Side-chain swaps in a nanobody against a halobacterial DUF5615 protein

The target was a DUF5615 domain-containing protein from Halobacteria, and the sequence used may represent one domain of it.

Target sequence: MQILCDQNVPQKYVDALSDTGGITVSTVREKLSADASDQEIAMYAADNDWVILTNDSDFFGDGREFGLLVYSQLEDPRPGEIIDAVQAIDSAYETNSEVVEVVPDGWV

The binder was a nanobody (VHH) of 116 residues.

Starting design: QLQLVESGGGLVQAGGSMRLSCAASGSVSVDAVGWHRQAPGKQRELVAAILGDFTYADDSVKGRFTISRDNTKNTVYLQMNSLKVEDTAVYYCARMGGPPPNRSYWGQGTQVTVSS

Co-folded model of the target and the binder:
């Protein structure tokens, strides 16, 4: 699974995902810019088969052509829980663009 | 197997309100659940969704429709306010994600008819 972290994703999640075998990680800042719009991020993810990791519901919509992982900033889950959930989801899905999941809830 | 049953549809005058219910046979507290609608001659479209603590509403209904979940009743609601004739459709509840990933089925739906 290749995961594109949006601008609001805490570095602890980016670092933990980067240290995990079988997961490719990048950030919107690296691939686009720090001020990229949600539309630019969505088009990039769809064109390059990324799963977006975000706390933002604006990525969820009809006609979505990219995978989506949503976490709760309020619950502030541990990085290890995010990693365990992502690995379970990766094993359960064959196609990145079909992924729509809340992490880590129910997966760990 | 999780089962979802829609109810609460009917006839309502334009400007009116209606609440749809989606009763689940088990917990959906960690699932992505959406309300979809299909008007005659149109493709089925996502209207609103709830994913954990997040909600989504399509621009056509934003500010008028509110999705919510009562985990004690395993029920997802769609509160529809300021209804318009254009909101006339069959409304479907569907599970869109959650562990383990399974395919949502499309039930019979509930008819919403908005009269002028």

All structures and binding effects described here were computed, and none was measured. Residues are numbered sequentially along each chain, without an antibody numbering scheme.

The modelled site on the target included Phe60, on a helix next to the loop residues Gly61 and Asp62, and strands carrying Val70, Val100, Glu101 and Val102. It extended to Ala92, Tyr93 and the C-terminal tail from Asp105 to Trp107. In the starting complex, the binder's CDR2 and framework Leu46 gathered around target Phe60, CDR3 reached across to Tyr93 and the tail, and CDR1 touched Asp105. This design served as the first working design, and each variant was made from the working design of the moment and compared with it.

1. Per the model, swapping binder Tyr56 to Phe in CDR2 probably left recognition of the target intact. The tyrosine had rested against target Phe60 and Gly61, and the phenylalanine did the same. The two side chains differ only by a hydroxyl, so that group apparently added little to what the ring provided. With no clear gain, the working design kept Tyr56.

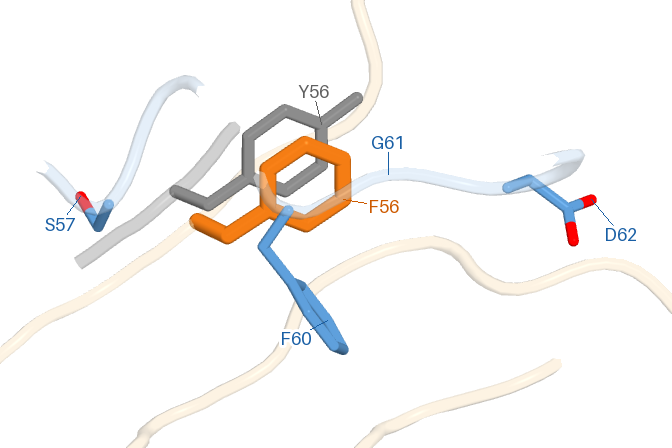
Binder Tyr56 to Phe beside target Ser57, Phe60, Gly61 and Asp62, with the old side chain in gray, the new one in orange and target residues in blue. Dashes in these pictures mark polar contacts in a single prediction; the text goes by what most predictions agree on, which may be fewer bonds.

2. The Leu51 to Trp form of the binder, altered in CDR2, was predicted to grip the target less tightly. Leu51 had leaned on target Phe60, whereas the tryptophan variant could not be placed reliably, so its contacts are unknown. Target Val70, Val100 and Val102 lay nearby, and a rigid indole may have been too large for the space between them and Phe60. Leu51 stayed.

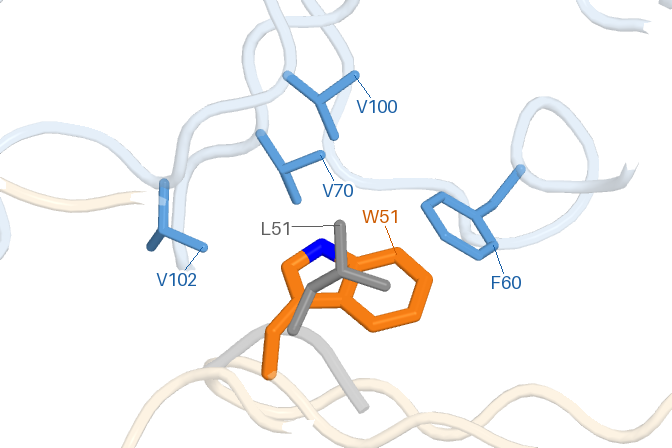
Binder Leu51 to Trp, with target Phe60, Val70, Val100 and Val102.

3. With binder Val30 swapped to Thr in CDR1, computed binding was about the same as for the working design. Valine had touched target Asp105, and threonine touched both Asp105 and Gly106. Threonine has nearly the shape of valine, with a hydroxyl replacing a methyl, and this polar edge of the site seemed to accept either in the current pose. The swap was not carried forward.

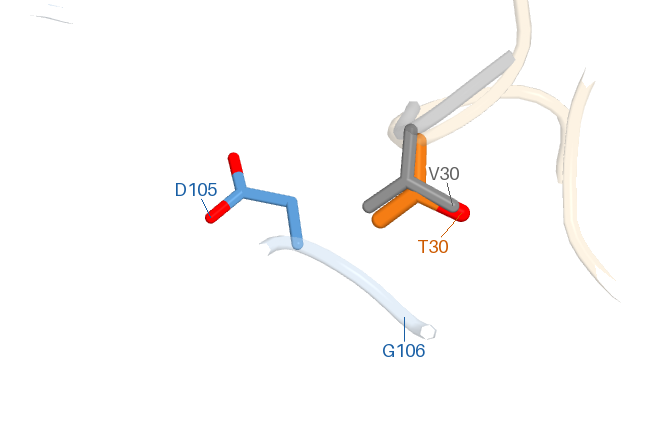
Binder Val30 to Thr, with target Asp105 and Gly106.

4. Against the working design, Leu51 to Arg in CDR2 was predicted to make the nanobody a far poorer binder. In place of a leucine seated against target Phe60, there was now no trustworthy arrangement of the complex. A charged guanidinium is costly to take out of water, and the surrounding phenylalanine and valine side chains of the target would offer it little in return, which may explain the size of the loss. The swap was dropped.

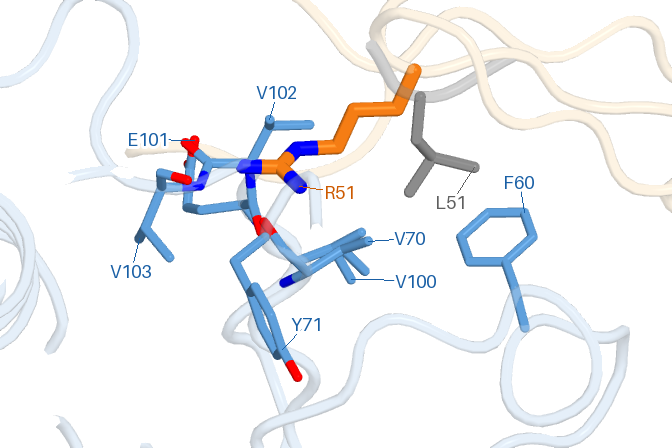
Binder Leu51 to Arg, laid onto the earlier design's pose, with target Phe60, Val70, Tyr71 and Val100 through Val103.

5. For binder Ala32 to Trp in CDR1, the prediction was weaker binding than the working design's. The alanine had only grazed target Val100, and the model found no convincing placement for the tryptophan variant. A light contact can look like room to grow, but the gap near target Val100 and Phe60 was probably too small for an indole. Ala32 was retained.

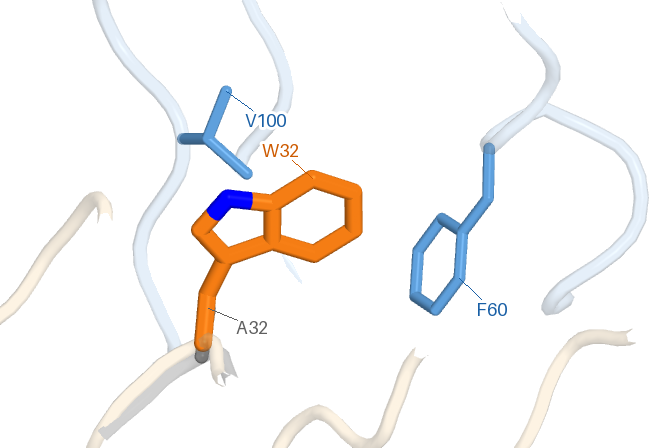
Binder Ala32 to Trp, with target Phe60 and Val100.

6. According to the model, binder Gly52 to Asp in CDR2 probably impaired recognition of the target. Glycine had just brushed target Val102, and the position of the aspartate variant was uncertain. The swap could have put a carboxylate beside a hydrophobic side chain and near target Asp105, or strained a turn that needs glycine's flexibility. This variant could not separate those explanations, and Gly52 stayed.

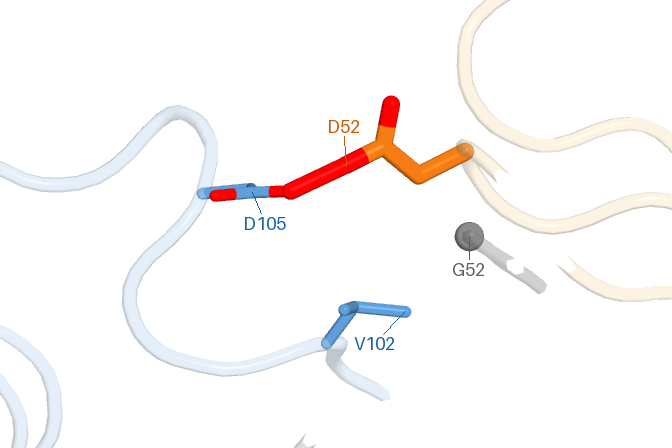
Binder Gly52 to Asp, with target Val102 and Asp105.

7. The binder carrying Leu51 to His in CDR2 was expected to hold the target far less tightly. No dependable pose emerged to show what became of the leucine's contact with target Phe60. Histidine is much smaller than tryptophan yet fared worse, so bulk alone was an unlikely explanation. Taken with arginine, it suggested that this hydrophobic patch tolerated polar side chains especially badly. The working design was unchanged.

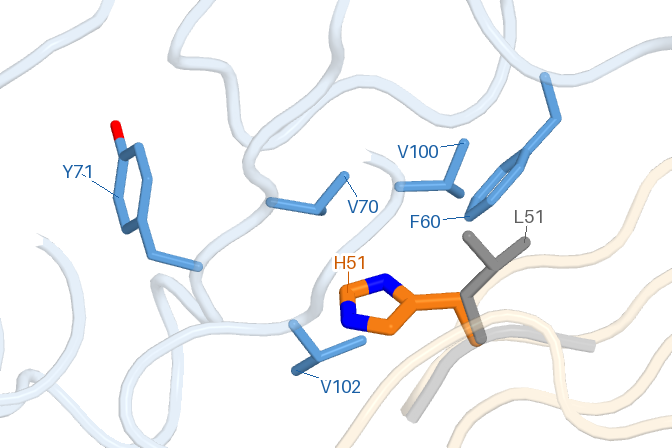
Binder Leu51 to His, with target Phe60, Val70, Tyr71, Val100 and Val102.

8. After the swap of binder Val28 to Ile in CDR1, predicted binding remained level with the working design. Neither side chain made a lasting contact with the target. An extra methylene away from the interface presumably had little to act on, and Val28 was kept.

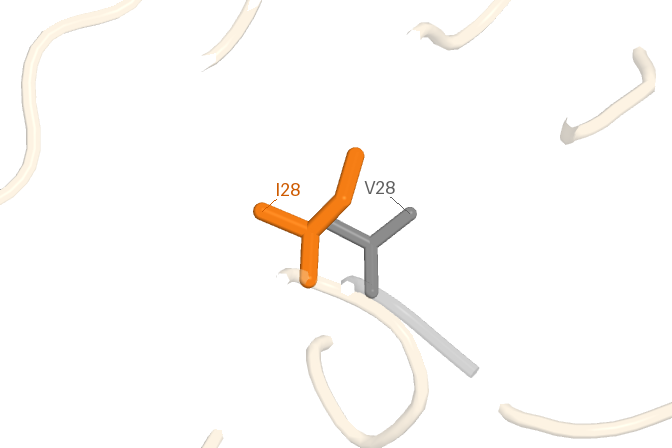
Binder Val28 to Ile, with no target residue close enough to be drawn.

9. Pro101 to Tyr, in the nanobody's CDR3, was predicted to give a poorer binder than the working design. The proline had nestled against target Ala92, Tyr93 and Trp107, while the tyrosine variant had no well-defined pose. Proline both restricts its own backbone and stacks well on aromatic rings, so the swap may have cost loop shape, local fit or both. It was not adopted.

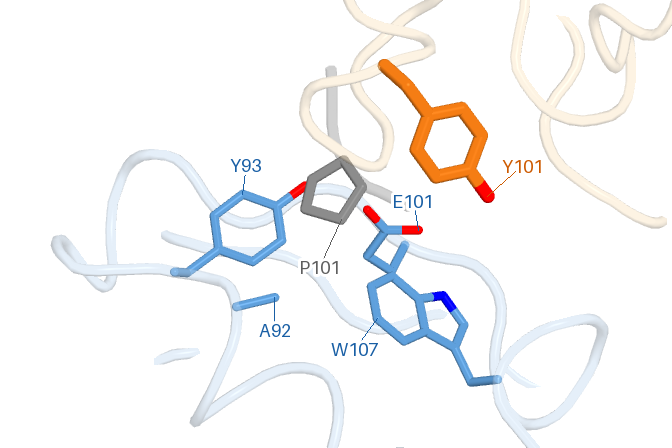
Binder Pro101 to Tyr, laid onto the earlier design's pose, with target Ala92, Tyr93, Glu101 and Trp107.

10. For binder Leu51 to Tyr in CDR2, the computed verdict was weakened binding. Once again, replacing the leucine that met target Phe60 left the complex without a reliable geometry. Tyrosine resembled tryptophan in doing less harm than arginine or histidine. A reasonable reading was that large aromatics kept some useful hydrophobic character but fitted less well than a compact aliphatic side chain. Leu51 remained.

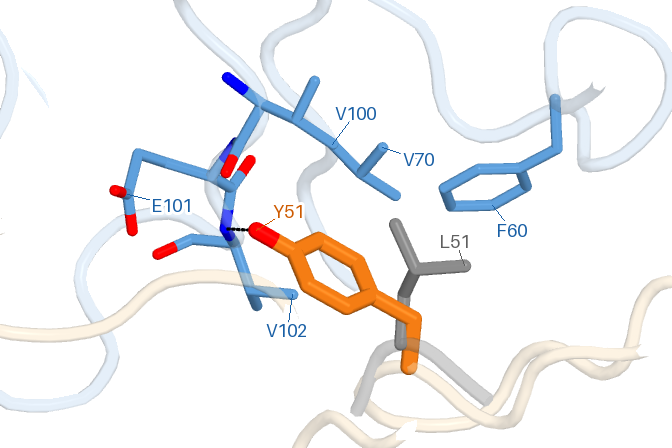
Binder Leu51 to Tyr, with target Phe60, Val70, Val100, Glu101 and Val102.

11. Per the model, binder Pro101 to Met in CDR3 probably impaired recognition. The variant could not be positioned with confidence, so it was unclear whether methionine reached the proline's partners, target Ala92, Tyr93 and Trp107. A flexible hydrophobic side chain had now fallen short along with an aromatic one, which pointed to proline's particular geometry as the useful property. Pro101 was kept.

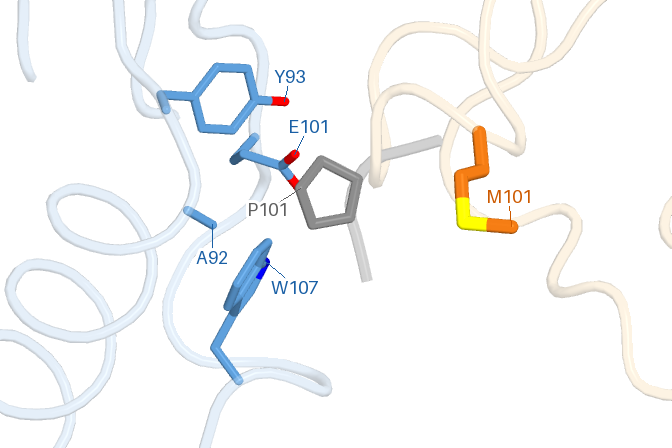
Binder Pro101 to Met, laid onto the earlier design's pose, with target Ala92, Tyr93, Glu101 and Trp107.

12. The Phe54 to Leu form of the binder, altered in CDR2, was predicted to grip the target more tightly. Phenylalanine had lain against target Asn55, Ser57, Val70 and Tyr71. Leucine kept Asn55, Ser57 and Val70, gave up Tyr71 and picked up Asp56. The smaller side chain, still hydrophobic, may have settled more easily against the target stretch from Asn55 to Ser57 than a flat ring could. This variant became the working design.

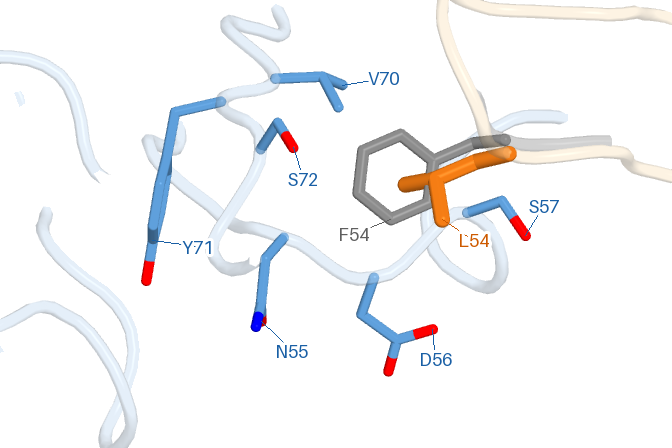
Binder Phe54 to Leu, with target Asn55, Asp56, Ser57, Val70, Tyr71 and Ser72.

13. With binder Thr55 swapped to Ile in CDR2, modelled binding was essentially unchanged from the new working design. Both residues made a backbone hydrogen bond to target Ser57. Because the link ran through the main chain, trading a hydroxyl for more hydrocarbon on another beta-branched residue probably mattered little. Thr55 stayed.

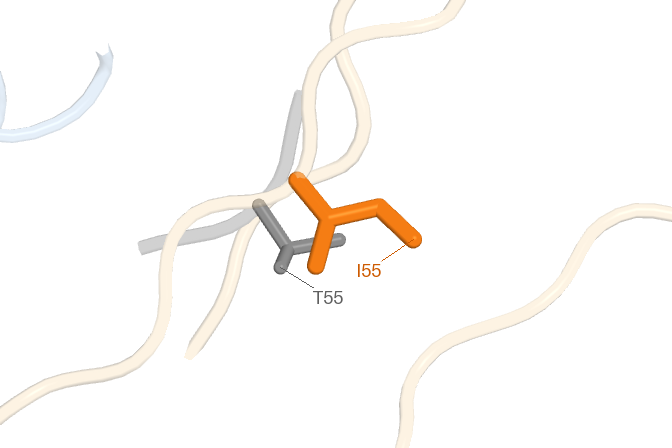
Binder Thr55 to Ile, with no target residue near enough to be shown.

14. Against the working design, Tyr56 to Ile in CDR2 was predicted to leave the nanobody a poorer binder. Tyrosine had covered target Phe60 and Gly61, whereas isoleucine met Ser57 and Phe60. Its neighbours were affected too: binder Leu54 lost its contact with target Asn55, and binder Thr55 lost its backbone hydrogen bond to Ser57. Since phenylalanine had been tolerated here, an aromatic ring seemed to help seat this whole segment of CDR2. The swap was dropped.

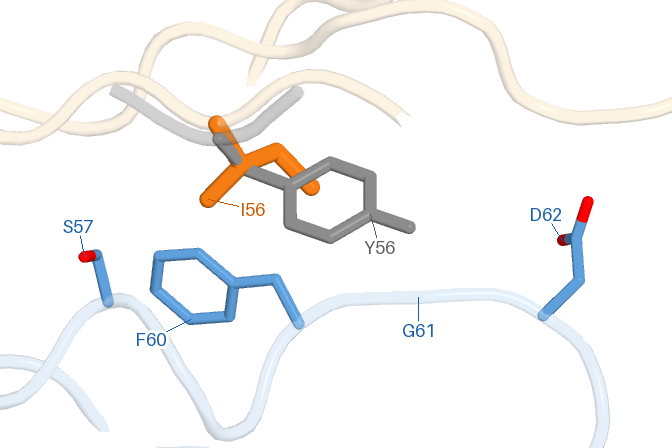
Binder Tyr56 to Ile, with target Ser57, Phe60, Gly61 and Asp62.

15. For binder Arg103 to His in CDR3, the prediction was greatly improved binding over the working design. Arginine had made no persistent target contact and histidine only skimmed target Glu98, but the nanobody shifted on the site. Binder Leu51 gained contacts with target Val70 and Val100, and binder Leu54 reached Phe60. In exchange, binder Val30 left target Asp105, and binder Leu46 and Ala49 came away from Phe60. The histidine's own contact did not explain so large a gain. The benefit more plausibly came from the new seating, with the CDR2 leucines better engaged on hydrophobic surface, though how the swap produced it was unclear. His103 joined Leu54 in the working design.

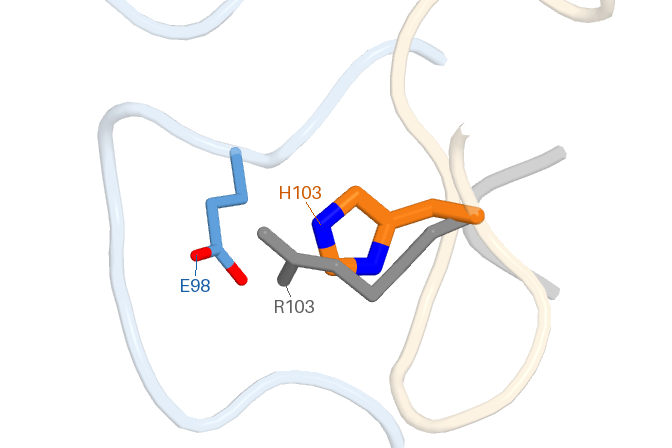
Binder Arg103 to His, with target Glu98.

16. According to the model, binder Val30 to Thr in CDR1, now made alongside Leu54 and His103, probably impaired recognition severely. Valine had no stable target contact in the shifted pose, while threonine touched target Asp105 and Gly106, as it had in variant 3. Meanwhile binder Leu51 and Met96 lost their hold on target Val100, and binder Arg95 lost its hydrogen bond to that residue's backbone. Engaging the tail may have drawn the nanobody away from more valuable contacts on the strand. A swap that had been neutral in one background was thus costly in another, and Val30 was retained.

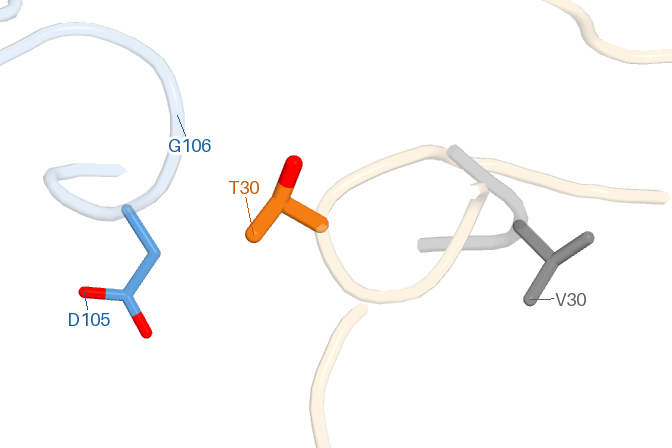
Binder Val30 to Thr, with the old binder laid onto the new pose, beside target Asp105 and Gly106.

17. The binder carrying Asp53 to Glu in CDR2 was expected to hold the target about as tightly as the working design. Aspartate had formed a hydrogen bond with target Ser72 while sitting near the similarly charged Glu75. Glutamate lost that bond and remained near Glu75. The hydrogen bond was therefore probably worth little on balance, and because both residues are acidic, the cost of the nearby like charge went untested. Asp53 stayed.

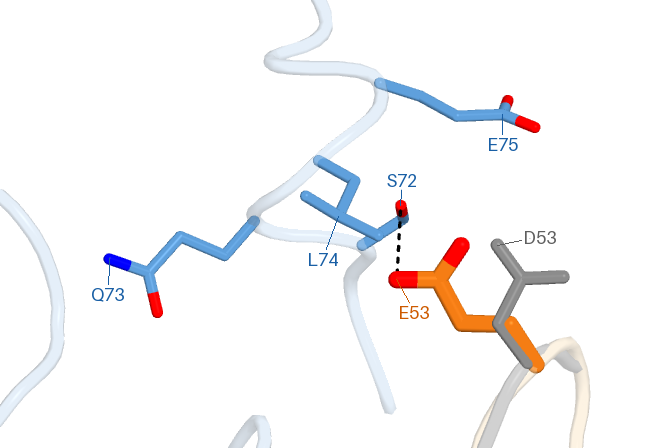
Binder Asp53 to Glu, with target Ser72, Gln73, Leu74 and Glu75.

18. Ala32 to Leu, in the nanobody's CDR1, was predicted to give a far poorer binder than the working design. Alanine had made only glancing contact with target Val100, whereas leucine pressed on Phe60 and the pose moved. Binder Leu51 traded target Val100 for Val102, and the hydrogen bonds from binder Asp53 to target Ser72 and from binder Arg95 to the Val100 backbone disappeared. Binder Gly98 regained its starting backbone hydrogen bond to target Glu101, and binder Pro99 returned to Gly106. The added bulk seemed to lever the nanobody out of its improved seating, consistent with the earlier loss from tryptophan here. The swap was not kept.

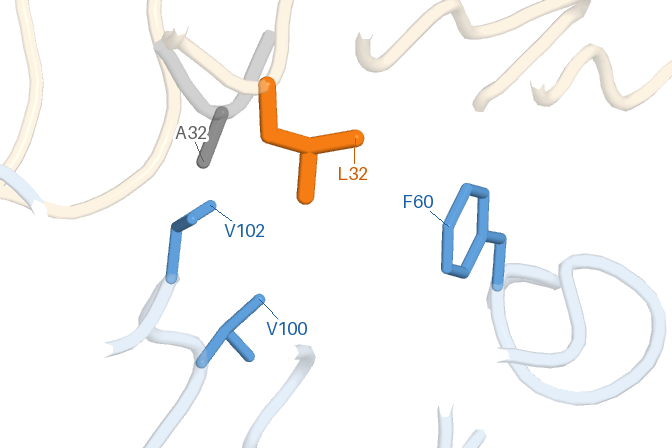
Binder Ala32 to Leu, with target Phe60, Val100 and Val102.

The best design overall was variant 15, which carried Phe54 to Leu and Arg103 to His. It was predicted to bind far better than the starting design, with moderate confidence in the modelled interface.

Final design: QLQLVESGGGLVQAGGSMRLSCAASGSVSVDAVGWHRQAPGKQRELVAAILGDLTYADDSVKGRFTISRDNTKNTVYLQMNSLKVEDTAVYYCARMGGPPPNHSYWGQGTQVTVSS

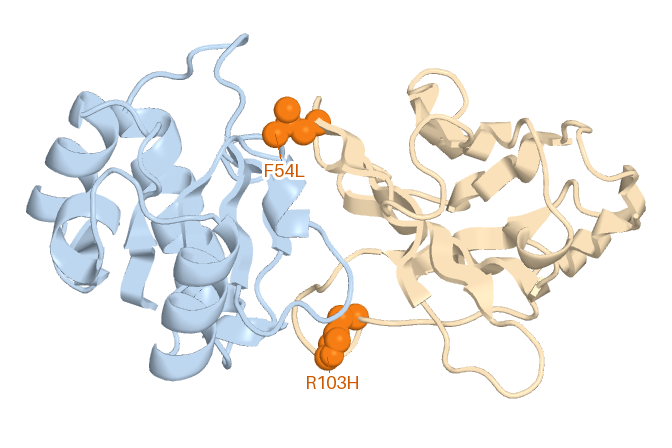
The whole final complex, with the target in pale blue, the binder in pale orange and the side chains that differ from the start, Leu54 and His103, as orange spheres.

The predictions favored a binder that covered target Phe60, Val70 and Val100 with well-fitted hydrophobic side chains. CDR2 carried much of that interface. Leucine was preferred at binder position 51 over every replacement tried, leucine outdid phenylalanine at 54, and position 56 called for an aromatic ring, either tyrosine or phenylalanine. Backbone hydrogen bonds from binder Thr55 to target Ser57 and from binder Leu46 to target Asp62 flanked this patch.

In CDR3, the predictions favored histidine over arginine at binder position 103, and proline at 101, although the latter was tested only before the pose shifted. In the final model, binder Met96 lay against target Val100, and binder Arg95 bonded to the Val100 backbone and formed a salt bridge with target Glu101. Binder Gly98 made hydrogen bonds with target Tyr93 and Glu98, and binder Pro99 rested on Ala92 and Tyr93. These binder residues were never swapped, so their importance is inferred from the structure alone.

Conservative swaps at binder positions 28, 53 and 55 made little predicted difference. The predictions argued against polar or bulky aromatic residues at 51, larger side chains in place of Ala32, aspartate in place of Gly52, isoleucine at 56, and threonine at 30 once Leu54 and His103 were present. Both large losses in that final background gained contact with the target's tail while giving up contact with Val100, so the predictions favored keeping the binder seated on that strand.